Target, an acyl carrier protein from Actinomycetes: MPVESRDTVVKEVTRYIQDELLNGDRSAGLTTGTPLLGWGILNSIDTARLVGFIRERFGVRVPPGHIVEKHFKNIECIADLVVALSEAGARTEPARGET

Starting nanobody (VHH): EVQLVESGGGLVQPGGSLRLSCTASGMDLSIIAMGWYRQAPGNQRELAATIFRDGDTKYADSVKGRFTISRDKNTVYLQMNSLKPEDTAVYYCHLAGRDGGGRYRSYWGQGTQVTVSS

Modelled complex:
Amino acid sequence: MPVESRDTVVKEVTRYIQDELLNGDRSAGLTTGTPLLGWGILNSIDTARLVGFIRERFGVRVPPGHIVEKHFKNIECIADLVVALSEAGARTEPARGET
Amino acid sequence: EVQLVESGGGLVQPGGSLRLSCTASGMDLSIIAMGWYRQAPGNQRELAATIFRDGDTKYADSVKGRFTISRDKNTVYLQMNSLKPEDTAVYYCHLAGRDGGGRYRSYWGQGTQVTVSS
């Protein structure tokens, strides 16, 4: 599976949060450093929706143990997690032909 | 139905002060942020100040040091000192919050005119 660039992940996650979780309200002042949990922009329901989006858009399954504050505190951290999980999946997915 | 009622606008001379207030009523919301945006004729609406649930604040560069935002429960205040003609605008209250179902909601007031003129 192709690894998306970090910039692409940042843009797509930002768009999803802005359009789907914040209902297009650009007045919330969302930036990639915005503390999503500390400011209440993500609750548990919206975090689950975001994890579902990540799986659907990037093919990345976020393990339940990674759904923690250090990874989900802002968009930058989410993008780092998505890239790291995507790269780990690419390294572990064999490109072997049959012998 | 959520309603935002603004007050405190008016005409003031340069260097003067005004205090805007905005009270949210109508339904229970878990407030994420309340703030003030302004729009001068011919311009886009721009942030003046926002206060978040945890007490963090954000100000436009053009008002830093002159404007102070504060919140008491469902009421947000904007203390505007050292007013300049450039501050002339309609000031809109904004509320972002969550309803009883946890859904994000945002609301705008009708606006209050601030005019800074000698």
């Amino acid at each position: 599976m192709p690894v998306e660039s970090r910039d692409t992940v940042v843009k797509e996650v930002t768009r999803y949060i802005q359009d789907e979780l914040l209902n297009g309200d650009r007045s919330a002042g969302l930036t990639t450093g915005t503390p999503l949990l500390g400011w209440g922009i993500l609750n548990s329901i919206d975090t689950a929706r975001l994890v579902g989006f990540i799986r659907e858009r990037f093919g990345v399954r976020v393990p339940p143990g990674h759904i923690v504050e250090k990874h989900f505190k802002n968009i930058e951290c989410i993008a780092d997690l998505v890239v790291a999980l995507s790269e780990a999946g690419a390294r572990t997915e064999p490109a072997r032909g049959e012998t | 139905e959520v309603q935002l009622v603004e007050s405190g606008g008016g005409l003031v001379q340069p260097g003067g002060s005004l205090r805007l207030s905005c009270t949210a009523s109508g339904m229970d919301l878990s407030i994420i942020a309340m703030g003030w945006y302004r729009q001068a004729p011919g311009n886009q609406r721009e942030l003046a100040a926002t206060i978040f649930r945890d007490g963090d604040t954000k100000y436009a560069d053009s008002v830093k040091g002159r404007f102070t935002i504060s919140r008491d429960k469902n009421t947000v205040y904007l203390q505007m000192n050292s007013l300049k003609p450039e501050d002339t605008a309609v000031y809109y209250c904004h509320l972002a919050g969550r309803d009883g179902g946890g859904r994000y909601r945002s609301y705008w007031g009708q606006g209050t005119q601030v005019t800074v003129s000698s």

The site lay between Leu21 and Asp46 of the target and was made largely of loops. One stretch included Leu22, Asn23, Asp25, Ser27, Ala28 and Gly29. A second ran from the helical Gly38 and Trp39 through Gly40, Ile41, Leu42 and Asn43 to the helical Asp46.

All structures described here, and all gains and losses in binding, were computed rather than measured. Each candidate was made from the best design so far, called the parent sequence, and compared with it. Changes always refer to the nanobody, and numbering is sequential along each chain, not by an antibody scheme.

## Candidate 1: Ile32Tyr

In the Ile32Tyr variant, the predicted interaction with the target was weakened. This CDR1 change replaced a branched aliphatic side chain with a larger aromatic one. Neither the starting design nor the variant could be placed reliably on the target, so no contact explained the decline. Ile32 was kept.

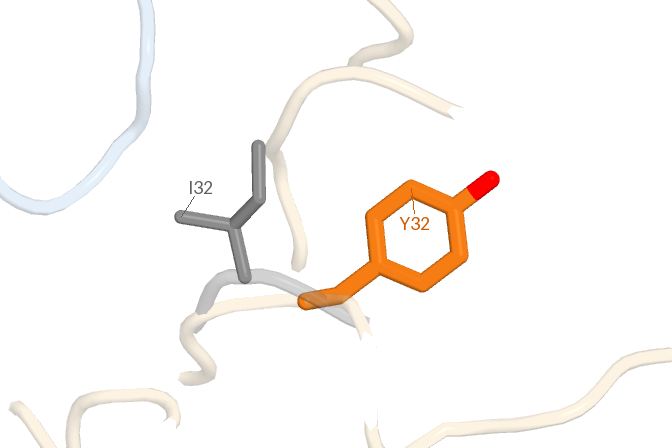
Ile32Tyr, with the old binder laid onto the new pose, the old side chain gray and the new one orange; target residues, blue in these close-ups, are too distant to be drawn here. The close-ups each come from a single predicted structure, whose polar contacts are dashed; the text counts only contacts that most of the models share.

## Candidate 2: Arg98Phe

Compared with the parent sequence, the Arg98Phe variant was predicted to be the weaker binder. CDR3 lost a positive charge and a hydrogen bond donor, but with both models uncertain, the loss could not be traced to a particular partner. Arg98 stayed.

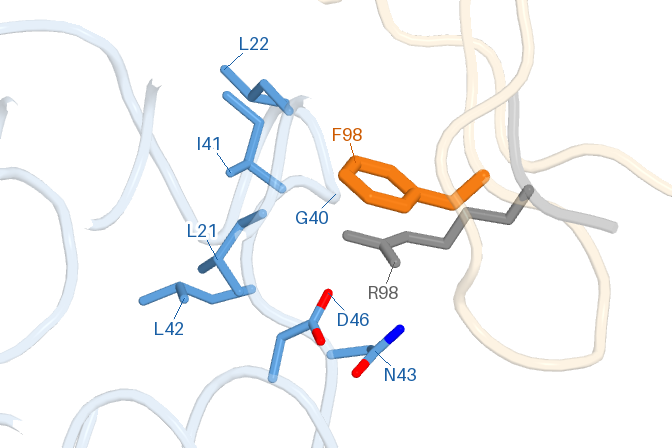
Arg98Phe, shown with target residues including Gly40, Ile41, Asn43 and Asp46.

## Candidate 3: Asp54Asn

Asp54Asn was computed to be favorable for binding. The nanobody now adopted a well-defined position, with Asn54 of CDR2 resting against the target's Gly38. Asparagine is about the size of aspartate but uncharged, so it may have been easier to settle against a glycine, which offers no compensating charge. This variant became the parent sequence.

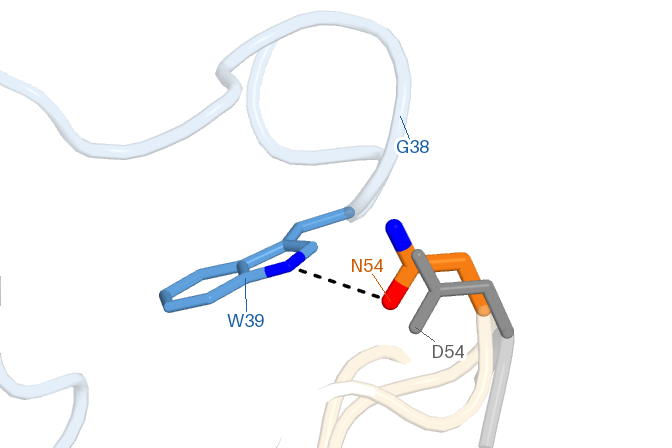
Asp54Asn, shown with the target's Gly38 and Trp39.

## Candidate 4: Ile32Leu

The Ile32Leu variant's modelled engagement with the target intensified. Both side chains lay against the target's Gly40, so the contacts alone did not explain the gain. Leucine branches one carbon farther from the backbone and perhaps fitted this flat surface better. The change was carried forward.

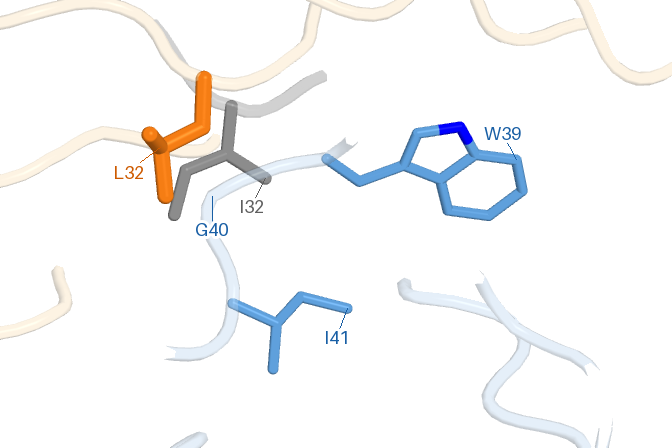
Ile32Leu, shown with the target's Trp39, Gly40 and Ile41.

## Candidate 5: Tyr104His

Tyr104His sharply weakened predicted affinity for the target. In CDR3, Tyr104 had packed against the target's Leu22 and Asp25 and hydrogen-bonded to Asp25, while its backbone bonded to Asn23. With histidine, no reliable binding arrangement remained. The shorter, more polar ring probably could not both cover the leucine and reach the aspartate. Tyr104 was retained.

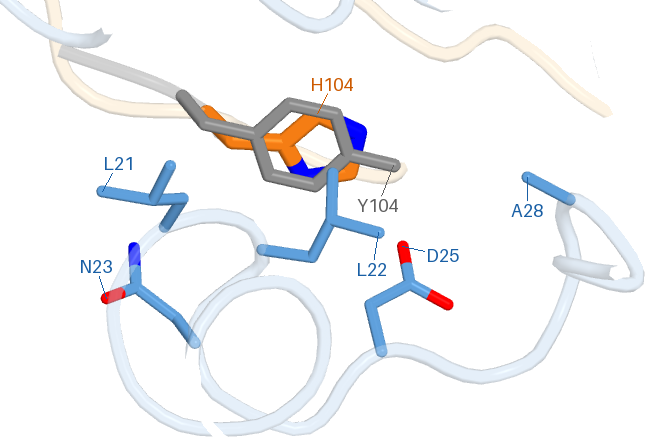
Tyr104His, shown with target residues including Leu22, Asn23 and Asp25.

## Candidate 6: Lys58Met

In the Lys58Met variant, the computed interaction was greatly weakened. Lys58 of CDR2 had donated a hydrogen bond to the backbone of the target's Gly29. Methionine is similarly long and flexible but has no donor, which may explain why the model no longer settled on a clear complex. The change was discarded.

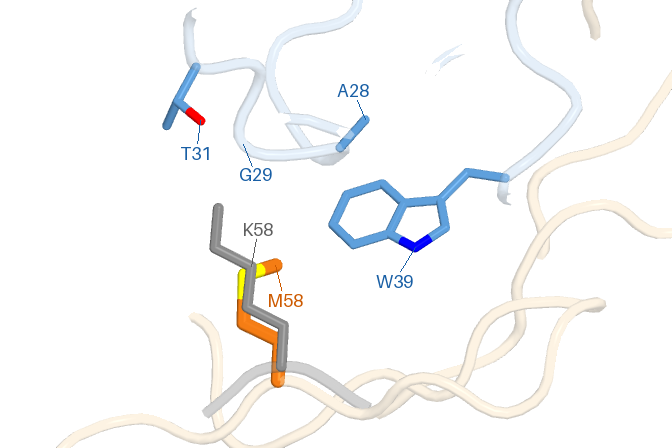
Lys58Met, shown with the target's Ala28, Gly29, Thr31 and Trp39.

## Candidate 7: Phe52Leu and Lys58Leu

Against the parent sequence, the variant with Phe52Leu and Lys58Leu was predicted to be much the weaker binder. These CDR2 changes removed an aromatic ring from beside the target's Trp39 and, again, the donor to Gly29. The nanobody's placement became uncertain. Since losing Lys58 alone had already been costly, the effect of Leu52 could not be judged. Neither change was kept.

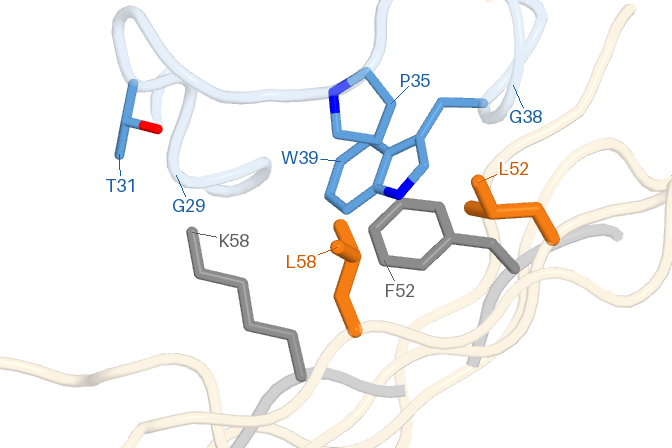
Phe52Leu and Lys58Leu, shown with target residues including Gly29, Gly38 and Trp39.

## Candidate 8: Ala33Leu, Phe52Tyr and Ala96Gly

Together, Ala33Leu, Phe52Tyr and Ala96Gly were favorable for predicted binding. In CDR1, Ala33 had made no consistent contact, whereas the longer leucine reached the target's Ala28. Tyr52 preserved the ring packing on Trp39 and added a hydrogen bond to the Ala28 backbone. Position 96 in CDR3 had no lasting contact before or after.

Elsewhere, the nanobody's Gly102 and Tyr104 lost backbone hydrogen bonds to the target's Asn43 and Asn23, respectively, and its Ser106 went from bonding with Asp25 to packing against it. The new contacts at Ala28 may have outweighed these losses, but no single change could be credited. All three entered the parent sequence.

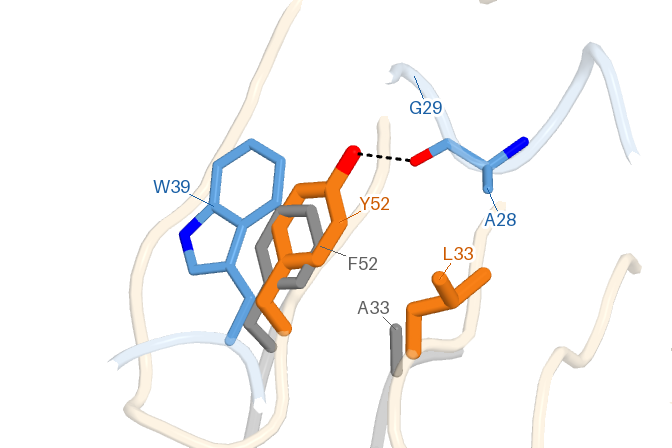
Phe52Tyr and Ala33Leu, shown with the target's Ala28, Gly29 and Trp39.

## Candidate 9: Arg98Phe and Arg103Asp

With Arg98Phe and Arg103Asp, modelled engagement with the target faded drastically. Arg98 had formed a salt bridge with the target's Asp46, hydrogen-bonded to the backbone of Gly40 and Ile41, and lain against Asn43. Phenylalanine could supply none of those polar bonds.

Arg103, also in CDR3, had sat near the target's like-charged Arg49, so an aspartate might have been expected to help, yet the pair gave no dependable complex. Loss of Arg98 was the likelier cause, though the two effects were not separated. Both arginines stayed.

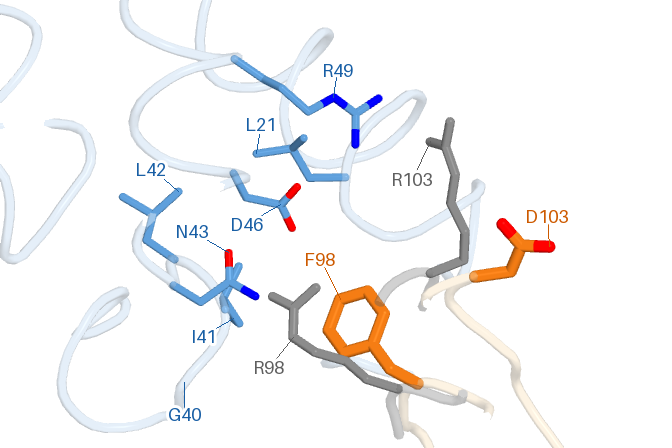
Arg98Phe and Arg103Asp, with the variant laid onto the earlier design's pose beside target residues including Gly40, Ile41, Asp46 and Arg49.

## Candidate 10: Arg98Ser and Tyr104Leu

Arg98Ser with Tyr104Leu greatly reduced expected affinity and left the binding geometry unresolved. Serine is short and neutral, a poor substitute in the salt bridge to the target's Asp46. Leucine might still pack on the target's Leu22 but cannot hydrogen-bond to Asp25 as the tyrosine had. Either loss could have been responsible, and both changes were dropped.

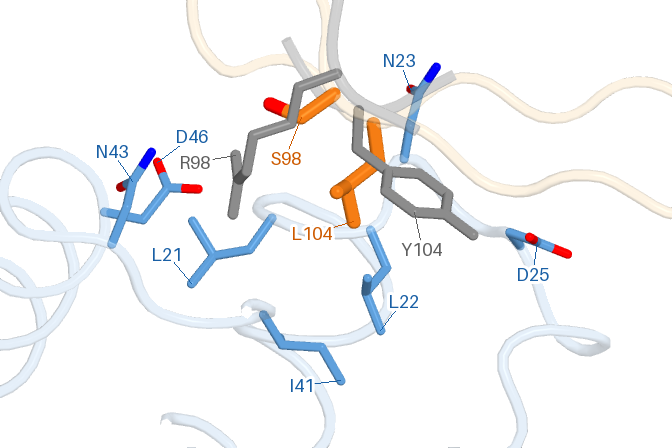
Tyr104Leu and Arg98Ser, with the variant laid onto the earlier design's pose beside target residues including Leu22, Asp25, Ile41 and Asp46.

## Candidate 11: Asp56Gly, Tyr104Phe and Ser106Thr

In the variant carrying Asp56Gly, Tyr104Phe and Ser106Thr, the predicted interaction was severely weakened. Glycine removed the CDR2 carboxylate that had accepted a hydrogen bond from the target's Trp39. Phenylalanine lacked the hydroxyl for bonding to the target's Asp25, and threonine added bulk where Ser106 had touched that same residue. No trustworthy pose emerged. The two missing hydrogen bonds were plausible causes, but neither was tested alone, and the parent sequence stood.

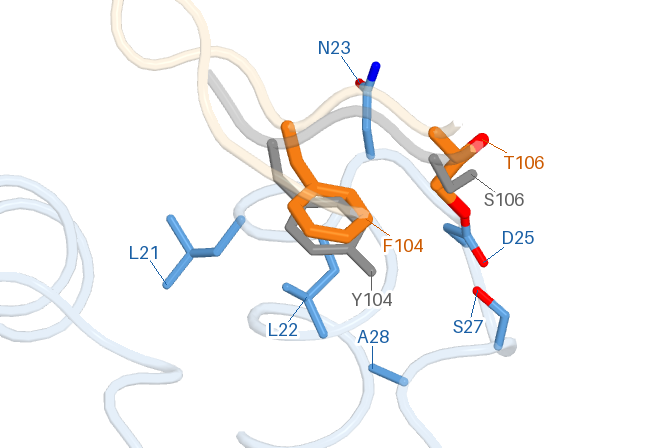
Tyr104Phe and Ser106Thr, shown with target residues including Leu22, Asn23, Asp25 and Ser27.

## Candidate 12: Tyr52Glu

Relative to the parent sequence, the Tyr52Glu variant was computed to be a far weaker binder. Tyr52 had both packed on the target's Trp39 and bonded to the backbone of Ala28. Glutamate has no ring and, when ionized, cannot donate to a backbone carbonyl, which probably accounted for the loss of a defined complex. Tyr52 was kept.

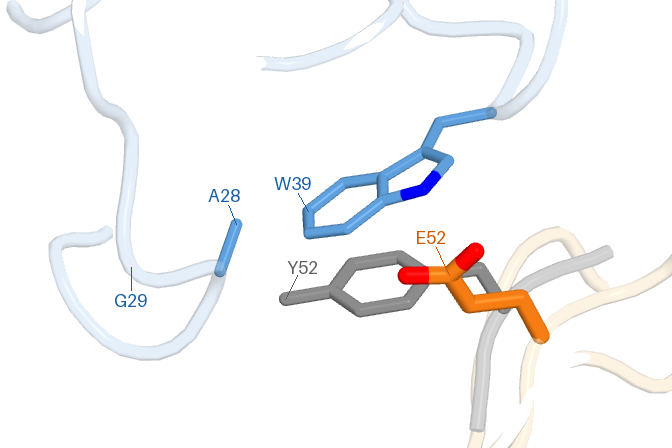
Tyr52Glu, shown with the target's Ala28, Gly29 and Trp39.

## Candidate 13: Lys58Arg and Tyr104Asp

The combination of Lys58Arg and Tyr104Asp was predicted to be highly unfavorable for binding, and its placement was unclear. Arginine could in principle replace lysine as a donor to the target's Gly29. Aspartate, however, removed the ring from Leu22 and risked repulsion from the target's Asp25. That seemed the more damaging change, although tolerance for Arg58 remained unknown. Neither was adopted.

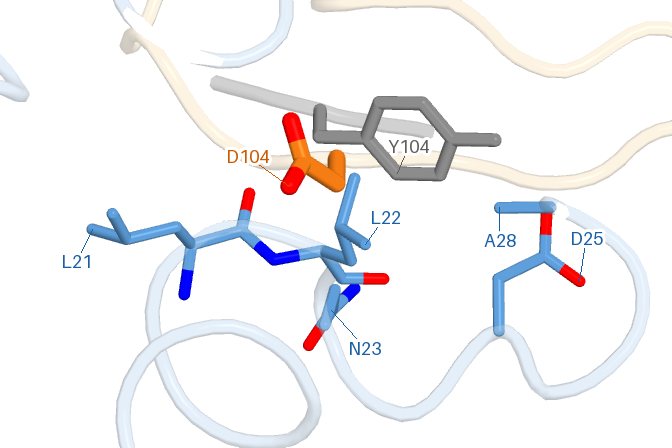
Tyr104Asp, with the variant laid onto the earlier design's pose beside target residues including Leu22, Asn23 and Asp25.

## Candidate 14: Leu32Tyr

The Leu32Tyr variant's computed engagement with the target fell steeply. Leucine had rested on the target's Gly40, whereas tyrosine gave no credible pose. Tyrosine had now fared worse than both isoleucine and leucine here, suggesting that its large, rigid ring did not fit so close to the target's backbone. Leu32 remained.

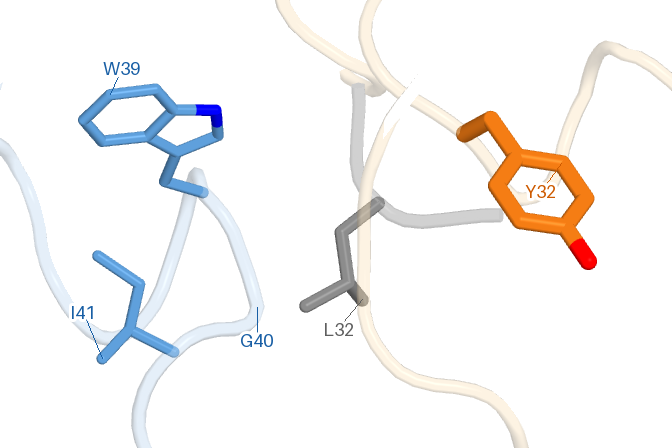
Leu32Tyr, shown with the target's Trp39, Gly40 and Ile41.

## Candidate 15: Arg53Leu and Arg105Gln

Arg53Leu with Arg105Gln improved predicted affinity for the target. In CDR2, Arg53 had only grazed the target's Trp39 and Gly40, while leucine packed against Trp39, a natural hydrophobic partner. In CDR3, Arg105 had lacked a regular partner, but glutamine hydrogen-bonded to the target's Asn23. The backbone of the nanobody's Tyr104 also regained its bond to Asn23. Either change, or both, may have produced the gain, and both were carried forward.

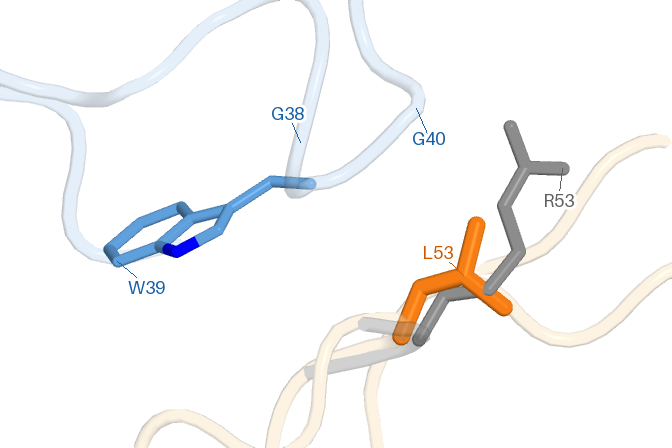
Arg53Leu, shown with the target's Gly38, Trp39 and Gly40.

## Candidate 16: Asn54Gln

In the Asn54Gln variant, the modelled interaction was greatly weakened. Asn54 had packed on the target's Gly38, and the longer glutamine instead hydrogen-bonded to that residue's backbone. The contacts did not readily explain so large a drop, though the extra methylene may have disturbed a close fit. A new hydrogen bond was evidently no guarantee of improvement, and Asn54 was retained.

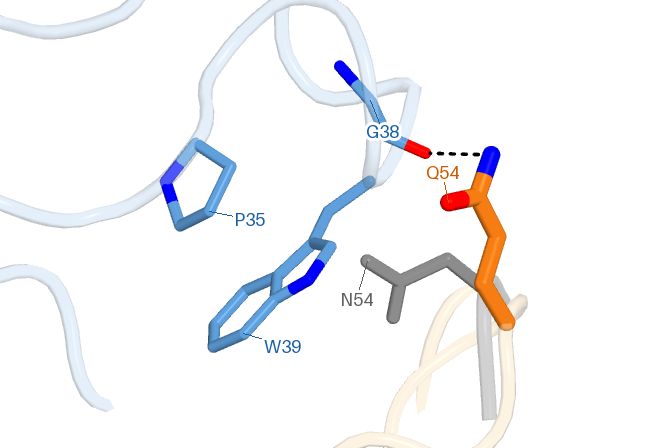
Asn54Gln, shown with the target's Pro35, Gly38 and Trp39.

## The resulting design

Candidate 15 was the best design overall: EVQLVESGGGLVQPGGSLRLSCTASGMDLSILLMGWYRQAPGNQRELAATIYLNGDTKYADSVKGRFTISRDKNTVYLQMNSLKPEDTAVYYCHLGGRDGGGRYQSYWGQGTQVTVSS

It carried Ile32Leu, Ala33Leu, Phe52Tyr, Arg53Leu, Asp54Asn, Ala96Gly and Arg105Gln. It was predicted to bind far better than the starting nanobody, and its interface was modelled with confidence. Three unchanged nanobody residues also took part. His94 hydrogen-bonded to the target's Asp25 and packed on Ser27, the framework's Trp108 packed on Ser27, and the framework's Tyr37 both touched Ser27 and bonded to its backbone.

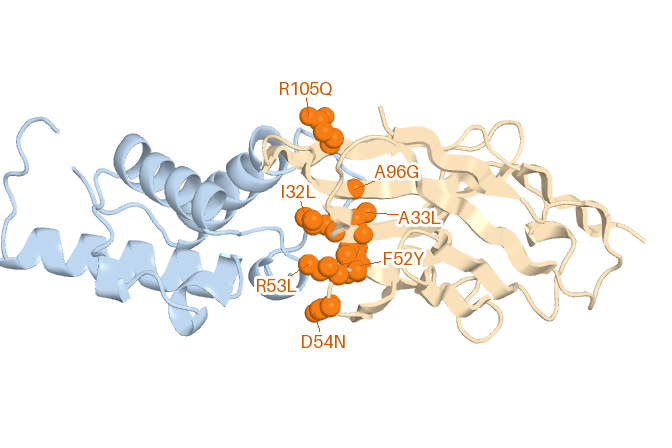
The whole final complex, with the target pale blue, the binder pale orange and the side chains that differ from the start as orange spheres.

## What this target wants from a binder

The predictions favored close nonpolar packing around the target's Ala28 and Gly38 to Gly40, secured by hydrogen bonds to exposed backbone. On the nanobody, that meant leucine at 32, tyrosine at 52, a compact neutral amide at 54 and lysine at 58. Leucines at 33 and 53 and aspartate at 56 suited the same region, though they were tested only alongside other changes.

In CDR3, the models favored arginine at 98 for the target's Asp46 and nearby backbone, and tyrosine at 104 to span Leu22 and Asp25. Glutamine at 105, also never tested alone, supplied a partner for Asn23.

They disfavored tyrosine at 32, glutamate at 52, a charged or longer side chain at 54, and loss of the donor at 58. Every candidate that replaced Arg98 or Tyr104 was predicted to bind worse, whereas the gains came from conservative changes or from sets that gave poorly engaged positions a contact.